Side-chain changes in a minibinder against a bacterial four-helix bundle protein

Target, a bacterial four-helix bundle protein: MQLVKAVYQMTSAFPAEERYGLAQQMRRAAVSIPSNIAEGAGRNGVKEFLNFIGISRGSLAELETQLQLSVMLGFAAPDHPAFELANSTGKLLTGLHRKLSTT

Starting binder, 68 residues: SEEEELRRAARRRIERIARRFMARNGIPENEDFIFAVTIYFLGMGQFENSLKMTDDEIEEIAREIYDR

In silico complex, binder last:
Amino acid sequence: MQLVKAVYQMTSAFPAEERYGLAQQMRRAAVSIPSNIAEGAGRNGVKEFLNFIGISRGSLAELETQLQLSVMLGFAAPDHPAFELANSTGKLLTGLHRKLSTT
Amino acid sequence: SEEEELRRAARRRIERIARRFMARNGIPENEDFIFAVTIYFLGMGQFENSLKMTDDEIEEIAREIYDR
């Protein structure tokens, strides 16, 4: 959720012609992370939950690449809060996956 | 319903404990961490287990999720 806010703030500063390009893709990837976690939690069974956490980790990997691209293209600064939040989210997903696997 | 109100109360309790964990450890407040801890307990019937646990036991699980 905090990562989503950071991505929306970052991409709001992108050139207007990127609204339907990279910015849209980054926002979709960012939103998918908490959305898939919530969907997994609403399902029955640990296996379903773990599968959706895996999907969220995939969306995070996509977003991390897009964050790097945004810096390379000159749209964002490499010290933007979204980078630290993405790294932190990765650790949280790993911790959550591990704790659920030992339940 | 009564179940929904109990789940909301448990959610608020779990969120408070996650914030307490961050404060006690000098960790800047992180909404994504609070979400992760909350969803662990409220998903998959873990809700009932949280009702049987002390605040310290819940905080230990928050620590385990934080410590990768």

The site comprised the target's N-terminus (Met1 to Leu3), a largely nonpolar patch around Ile37, Ala41 and Phe49, and a helix bearing Leu92, Leu96, Arg98 and Lys99. The binder's second helix lay across these regions, and its fourth helix met the last of them. All structures and outcomes were computed, with each verdict resting on a predicted interface and none on an experiment. Each candidate was made from the current lead, the best design up to that point, and compared with it.

1. The first candidate was A36I+M44P. Binder Ala36, in the second helix, only grazed target Leu96, while Met44, in the following loop, lay against target Gly45, Val46 and Phe49. It seemed from the prediction that this variant bound far more strongly than the starting design, and it became the current lead. Ile36 packed against target Leu96, Pro44 against target Ala41, Gly45 and Phe49, and binder Ile65 now reached target Gly95. Fuller nonpolar packing and a stiffer loop may both have helped, but their shares could not be separated.

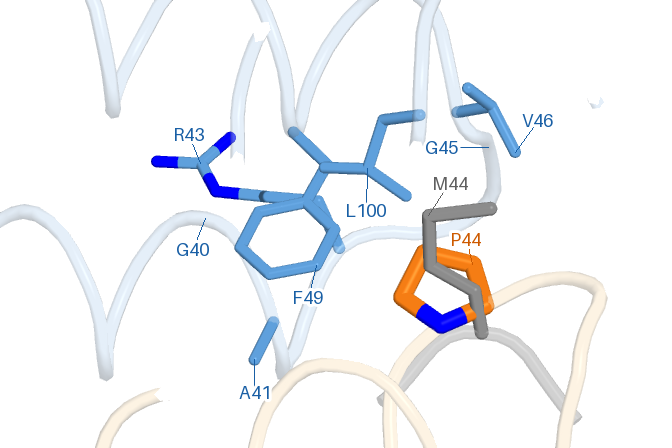
M44P is shown near target Ala41, Gly45, Val46 and Phe49, with the old side chain gray, the new one orange and target residues blue. Dashes in these pictures mark polar contacts in a single prediction; the description keeps to bonds found in a majority of the models.

2. E31Q removed the charge from a second-helix glutamate that rested on target Gln2 and made a backbone hydrogen bond to it. Predicted binding after E31Q remained comparable, and the lead was unchanged. Gln31 kept the hydrogen bond, which suggested that the charge mattered little here.

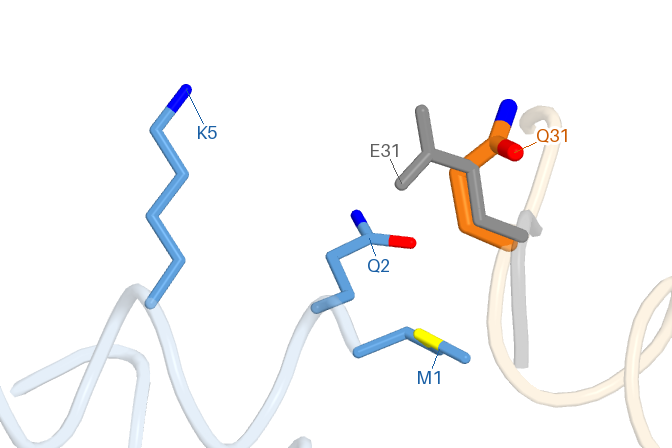
E31Q is shown beside target Met1, Gln2 and Lys5.

3. N30Y+Q46S altered two loop residues: Asn30 brushed target Gln2 and Ser88, and Gln46 brushed target Thr103. Were the pair adopted, the model predicted, the target would be held more weakly, so it was set aside. Tyr30 hydrogen-bonded to the backbone of target Ser88 and lay on target Leu92, binder Asp32 gained a backbone hydrogen bond to target Gln2, and Ser46 made no lasting contact. These mostly added contacts did not explain the decline.

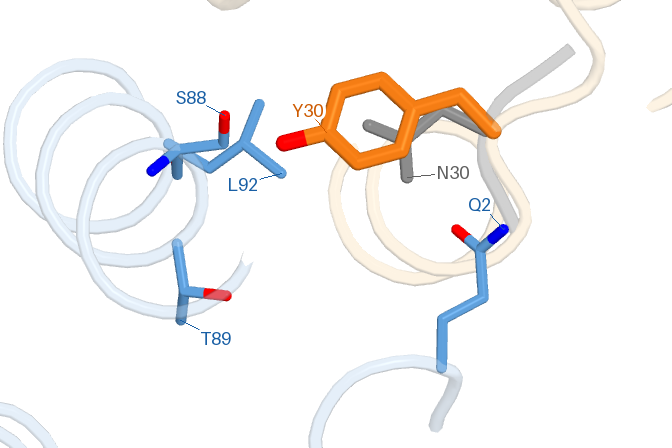
N30Y is shown with target Gln2, Ser88, Thr89 and Leu92.

4. N30V+I36W replaced Asn30, in light contact with target Gln2 and Ser88, and Ile36, which sat on target Leu96. Carrying both mutations, the binder was predicted to bind far worse than the current lead, which was retained. The model could not place this candidate reliably. Crowding by the large indole ring was plausible, although this pair alone could not assign the blame.

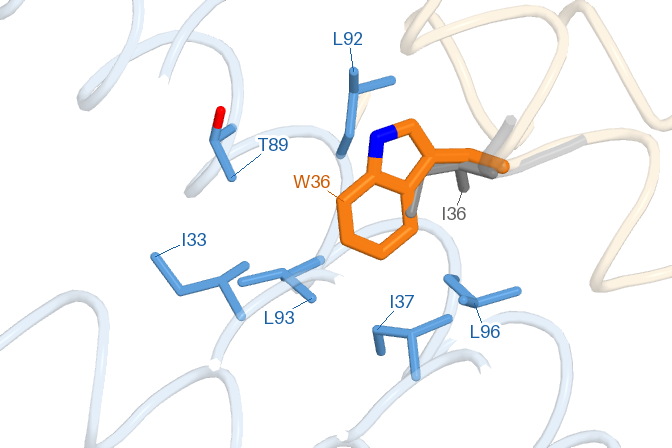
I36W is shown among target Ile37, Leu92, Leu93 and Leu96.

5. In I39T+E64T, threonine replaced both Ile39, which touched target Ile37, Ala38, Ala41 and Phe49, and fourth-helix Glu64, which made a backbone hydrogen bond to target Arg98 and a salt bridge with target Lys99. Given these mutations, the model expected diminished binding, and neither was kept. Thr39 still met target Ile37 and Phe49, but Thr64 had no stable partner. The lost charge pair, a hydroxyl in a nonpolar patch, or both could have been responsible.

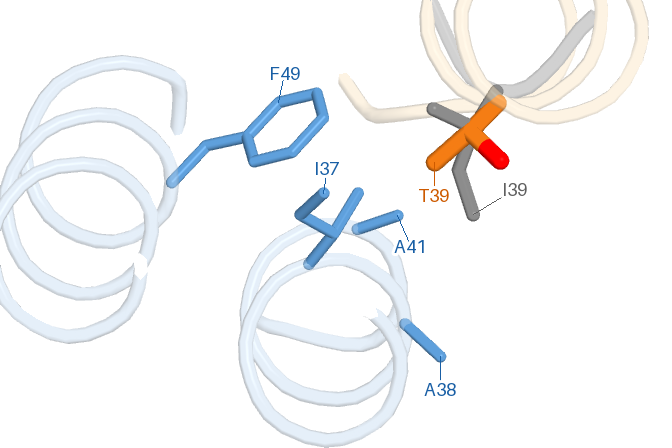
I39T is shown against target Ile37, Ala38, Ala41 and Phe49.

6. I61A+A62F changed neighbors in the fourth helix, where Ile61 leaned on target Lys99 and Ala62 had no persistent target contact. Computed binding after the change was weaker, and the lead stood. Ala61 scarcely reached the lysine, and Phe62 found no partner. Binder Glu64 gained packing on target Lys99, while binder Arg68 lost its packing on target Thr94. The added ring apparently offered nothing to offset the losses.

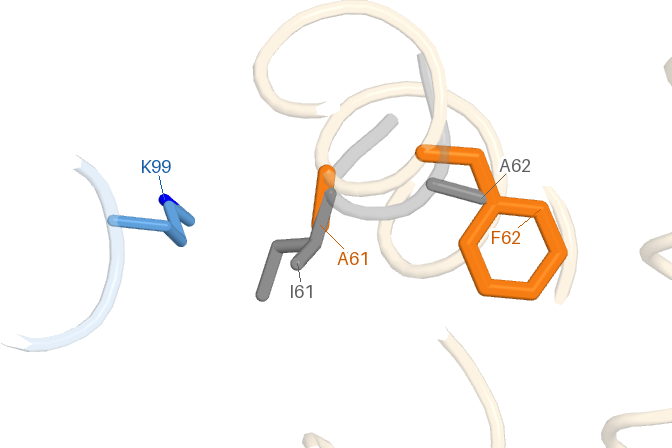
I61A+A62F is shown with target Lys99.

7. E31S+R68N involved Glu31, with its packing and backbone hydrogen bond to target Gln2, and the terminal Arg68, which lay along target Lys91 and Thr94 and made a backbone hydrogen bond to target Arg98. The variant appeared in the model to bind more strongly, and it became the current lead. Ser31 kept the backbone bond and added a hydrogen bond to the main chain of target Gln2. Asn68 touched target Thr94 and hydrogen-bonded to target Arg98. The gain may have come from the serine's extra bond or from removing a positive charge beside basic target residues.

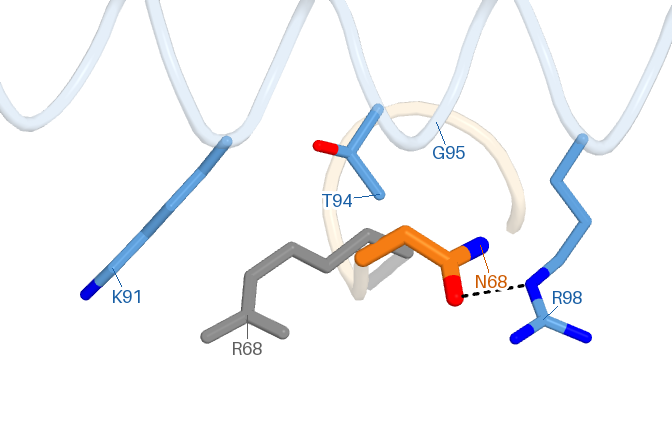
R68N is shown near target Lys91, Thr94, Gly95 and Arg98.

8. I36W was next made alone, at an isoleucine that now contacted target Leu92 and Leu96. Modelled binding of the target deteriorated sharply, and Ile36 stayed. No dependable arrangement of the complex emerged. Tryptophan was thus sufficient for a large loss, probably because its rigid rings did not fit between the helices.

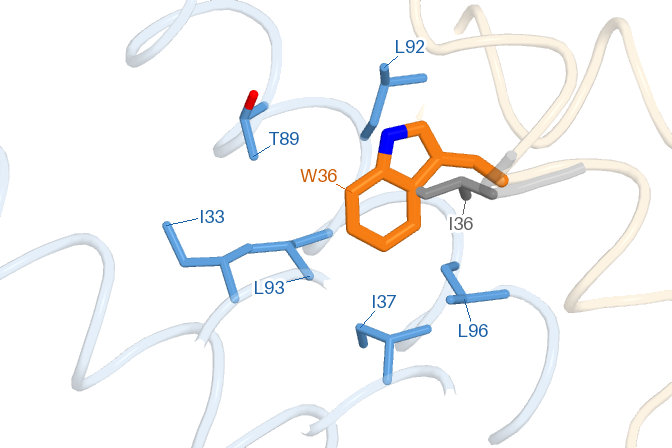
I36W is shown with target Ile37, Thr89, Leu92 and Leu96.

9. Y40L replaced a second-helix tyrosine that lay across target Leu96, Lys99 and Leu100. With leucine adopted, the target was predicted to be held more weakly, so tyrosine remained. Leu40 reached the same residues, but binder Ile65 lost its packing on target Gly95 and Lys99, as did binder Asn68 on target Thr94. The aromatic ring may therefore have helped to seat the fourth helix.

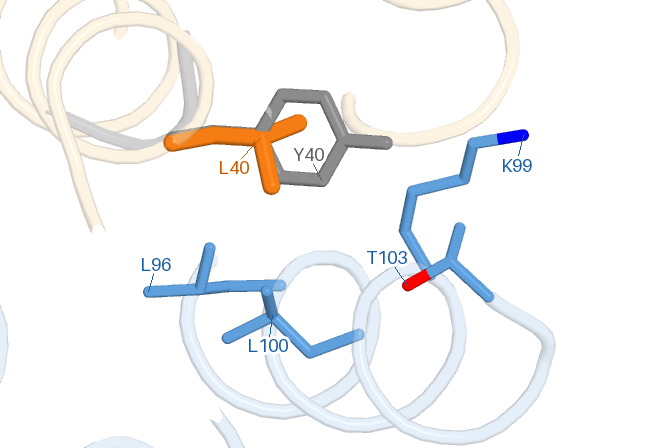
Y40L is shown beside target Leu96, Lys99, Leu100 and Thr103.

10. I36M put an unbranched side chain in place of the isoleucine resting on target Leu92 and Leu96. Carrying I36M, the binder was expected to bind much like the current lead, which kept its place. Met36 touched both leucines and also target Leu93. Its flexibility probably let it fit where tryptophan could not, though the added contact brought no clear benefit.

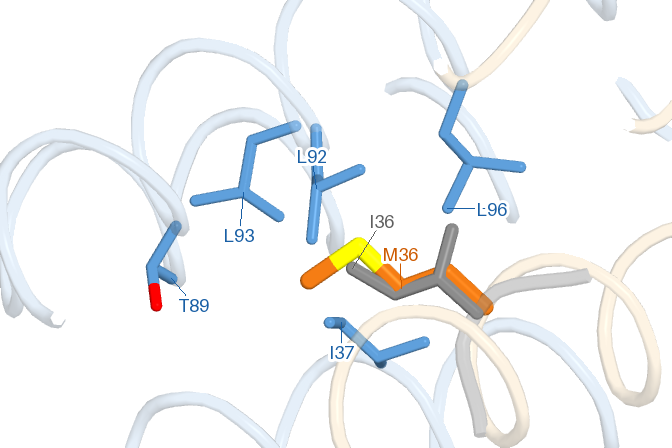
I36M is shown among target Ile37, Leu92, Leu93 and Leu96.

11. S31D+P44I changed Ser31, hydrogen-bonded to target Gln2, and Pro44, nestled against target Ala41, Gly45 and Phe49. Given this pair, the model expected greatly diminished binding, and the candidate was dropped. Its placement was too uncertain for contacts to be read. Since an acidic residue had been tolerated at position 31, a branched side chain disturbing the loop was a reasonable suspect, but neither mutation was tested alone.

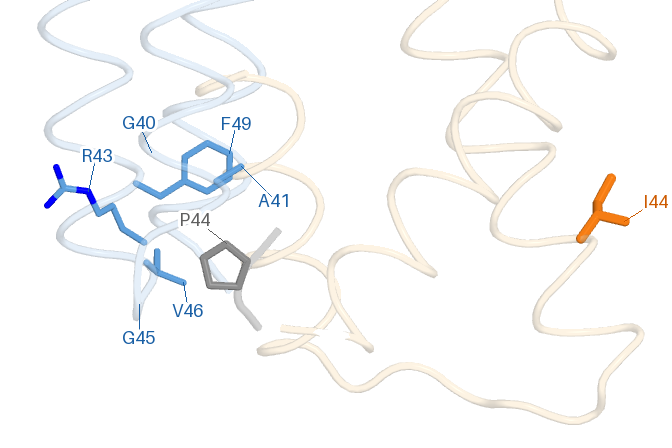
P44I is shown laid onto the earlier design's pose, near target Ala41, Gly45, Val46 and Phe49.

12. D32L+Q46H replaced Asp32, which touched target Met1 and Gln2 and hydrogen-bonded to the backbone of target Gln2 and Leu3, and Gln46, which skimmed target Thr103. Predicted binding afterward was much weaker, and the lead was retained. Leu32 lay against target Met1, Thr89 and Leu92, and His46 grazed target Leu100. Binder Phe35 and Ile36 gained packing, but binder Ser31 lost its bond to the target backbone and binder Ile65 left target Gly95. A leucine side chain cannot accept hydrogen bonds, and nonpolar contact probably failed to replace those of aspartate, though His46 may have contributed.

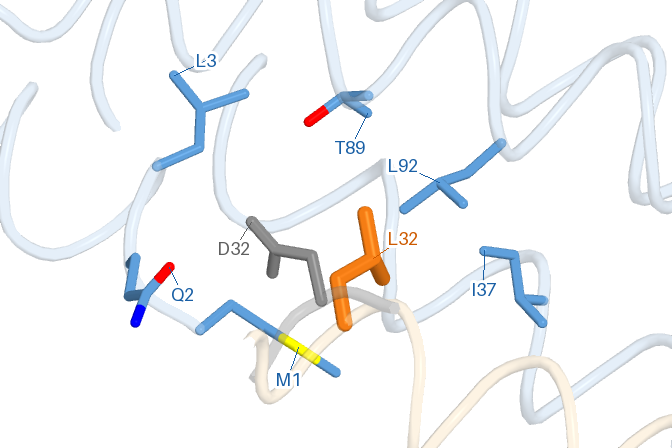
D32L is shown with target Met1, Gln2, Leu3, Thr89 and Leu92.

13. E29D+I61T shortened loop residue Glu29, which just reached target Gln2, and replaced Ile61, which rested on target Lys99. This variant seemed, by computation, to bind about as strongly as the current lead and was not carried forward. Both contacts persisted. Threonine, branched like isoleucine, apparently supplied enough surface for the lysine.

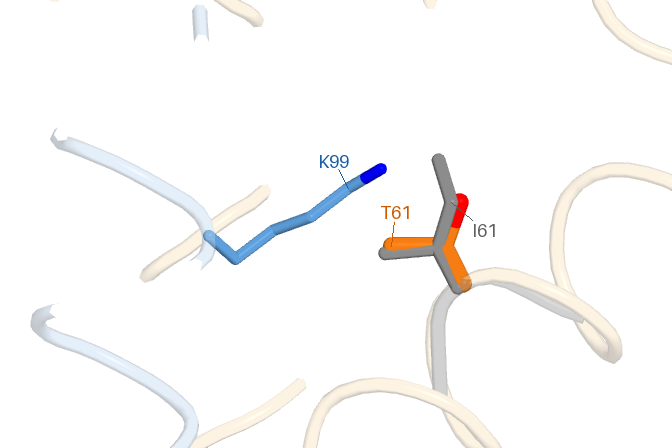
I61T is shown next to target Lys99.

14. E29Y introduced an aromatic ring where Glu29 made only glancing contact with target Gln2. Predicted binding of the target remained comparable, and the lead did not change. Tyr29 was no more engaged than glutamate had been, consistent with a tolerant position at the rim of the interface.

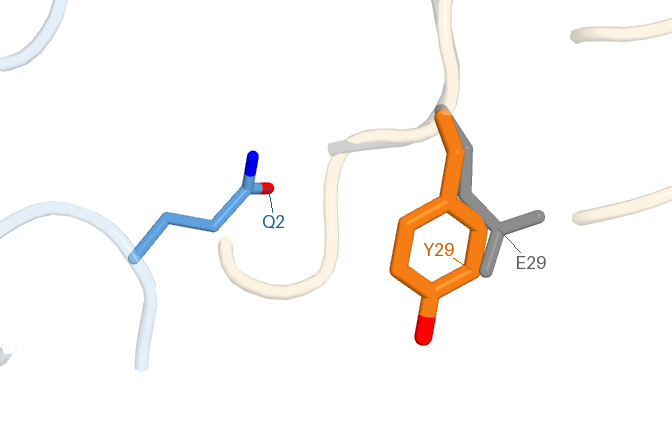
E29Y is shown near target Gln2.

15. Y66I+N68H altered fourth-helix Tyr66, in marginal contact with target Leu92, and Asn68, which touched target Thr94 and hydrogen-bonded to target Arg98. Were both adopted, the modelled hold on the target would be far weaker, so neither was kept. Ile66 still brushed target Leu92, while His68 packed against target Gly95 and Arg98 and preserved the hydrogen bond. The contacts did not account for so large a loss; Tyr66 may have supported the binder's own fold.

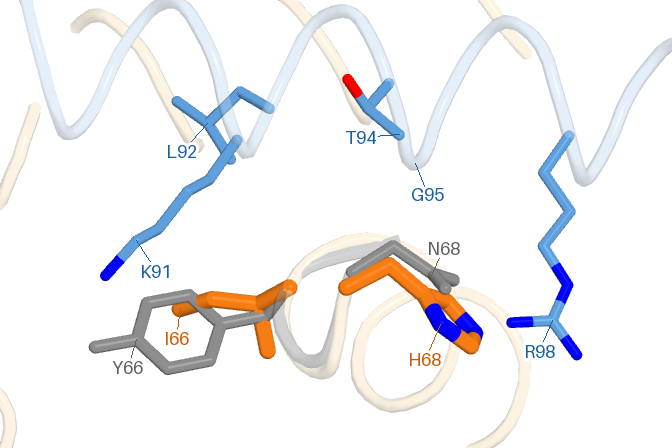
Y66I+N68H is shown with target Leu92, Thr94, Gly95 and Arg98.

16. N30D+I36L replaced Asn30, by now hydrogen-bonded to target Ser88, and Ile36, seated on target Leu92 and Leu96. Carrying the pair, the binder was predicted to bind worse than the current lead and was set aside. Asp30 bonded to target Gln2 instead, and Leu36 met target Ile37 and Leu92. Binder Ser31 lost its hydrogen bonds to target Gln2, and binder Asp32 its bond to target Leu3. Either a disturbed polar network or the shift away from target Leu96 could have been costly.

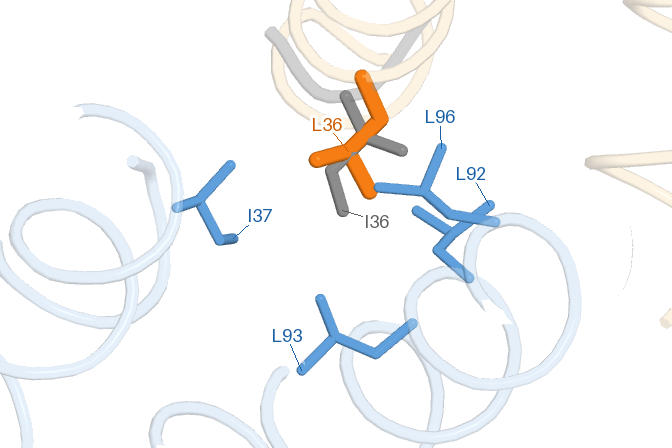
I36L is shown among target Ile37, Leu92, Leu93 and Leu96.

17. F35L+I36V reduced two second-helix side chains: Phe35 covered target Met1, Pro34 and Ile37, and Ile36 met target Leu92 and Leu96. Given these mutations, the model expected severely diminished binding, and the lead stood. Leu35 only grazed target Met1, and Val36 retained just target Leu96. Binder Ser31 lost its hydrogen bonds to target Gln2, and binder Asp32 its packing there. Shrinking both residues probably loosened the nonpolar center and the adjoining polar contacts together.

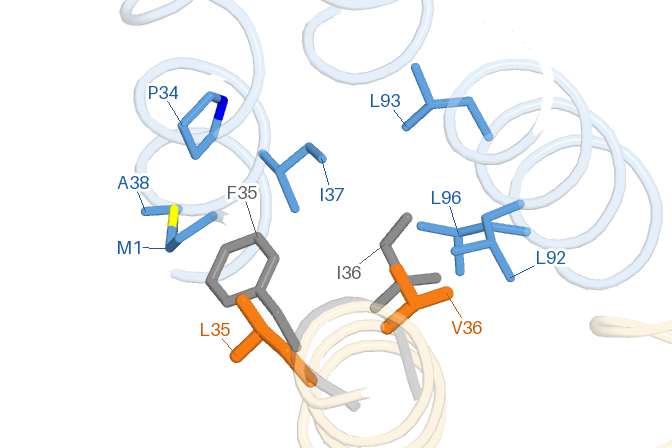
F35L+I36V is shown against target Met1, Pro34, Ile37, Leu92 and Leu96.

18. I39A trimmed to a methyl group the second-helix side chain that touched target Ile37, Ala38, Ala41 and Phe49. Predicted binding after I39A was stronger, and the candidate became the current lead. Ala39 made only faint contact with target Ile37, Ala41 and Phe49, but binder Ile36 now reached target Ile37, and binder Ser31 gained a hydrogen bond to target Gln2. A small, helix-favoring residue may have let its neighbors settle more closely.

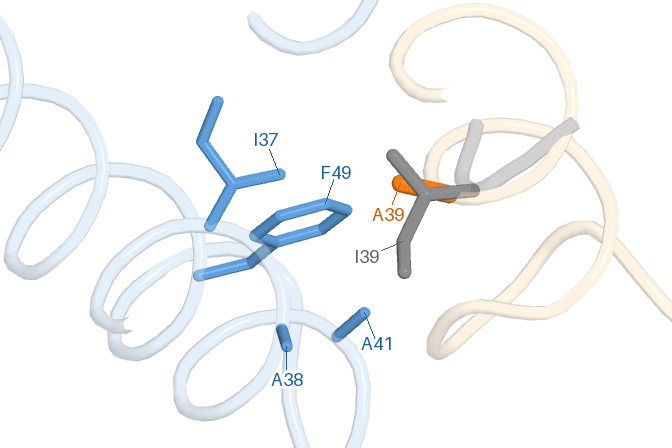
I39A is shown facing target Ile37, Ala38, Ala41 and Phe49.

The best design overall was candidate 18, which carried E31S+A36I+I39A+M44P+R68N. It was predicted to bind far better than the starting design, and its interface was modelled with confidence.

Final sequence: SEEEELRRAARRRIERIARRFMARNGIPENSDFIFIVTAYFLGPGQFENSLKMTDDEIEEIAREIYDN

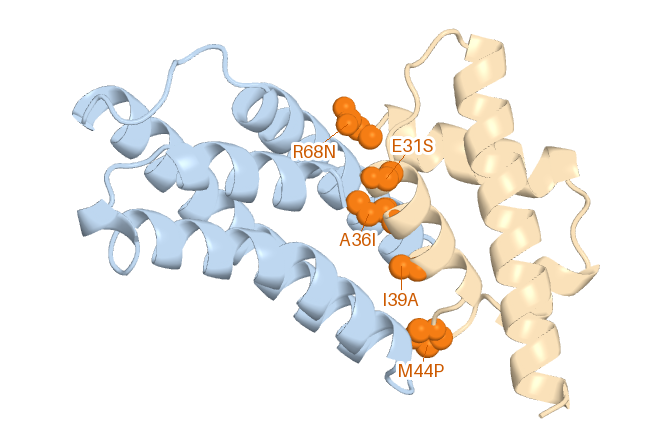
The final complex is shown with the target pale blue, the binder pale orange and the side chains that differ from the start as orange spheres.

Against this target, the predictions favored a nonpolar center on the binder's second helix: Phe35 against target Met1, Pro34 and Ile37, isoleucine or methionine at 36 against target Leu92 and Leu96, and tyrosine over leucine at 40 against target Leu96, Lys99 and Leu100. Alanine was preferred to isoleucine at 39. Pro44 appeared to suit the patch around target Phe49, though it was introduced only together with Ile36.

On either side, the favored designs used polar contacts. Binder Ser31 and Asp32 hydrogen-bonded to the target's N-terminus, while acidic Glu64 and neutral Asn68 met target Lys99 and Arg98, supported by binder Ile65 and a branched residue at 61. Binder position 29 tolerated varied side chains. The clearest thing to avoid was tryptophan at 36. On the less certain evidence of paired mutations, the predictions also disfavored shrinking 35 and 36 together, removing the carboxylate at 32 or 64, and replacing Asn30, Pro44 or Tyr66.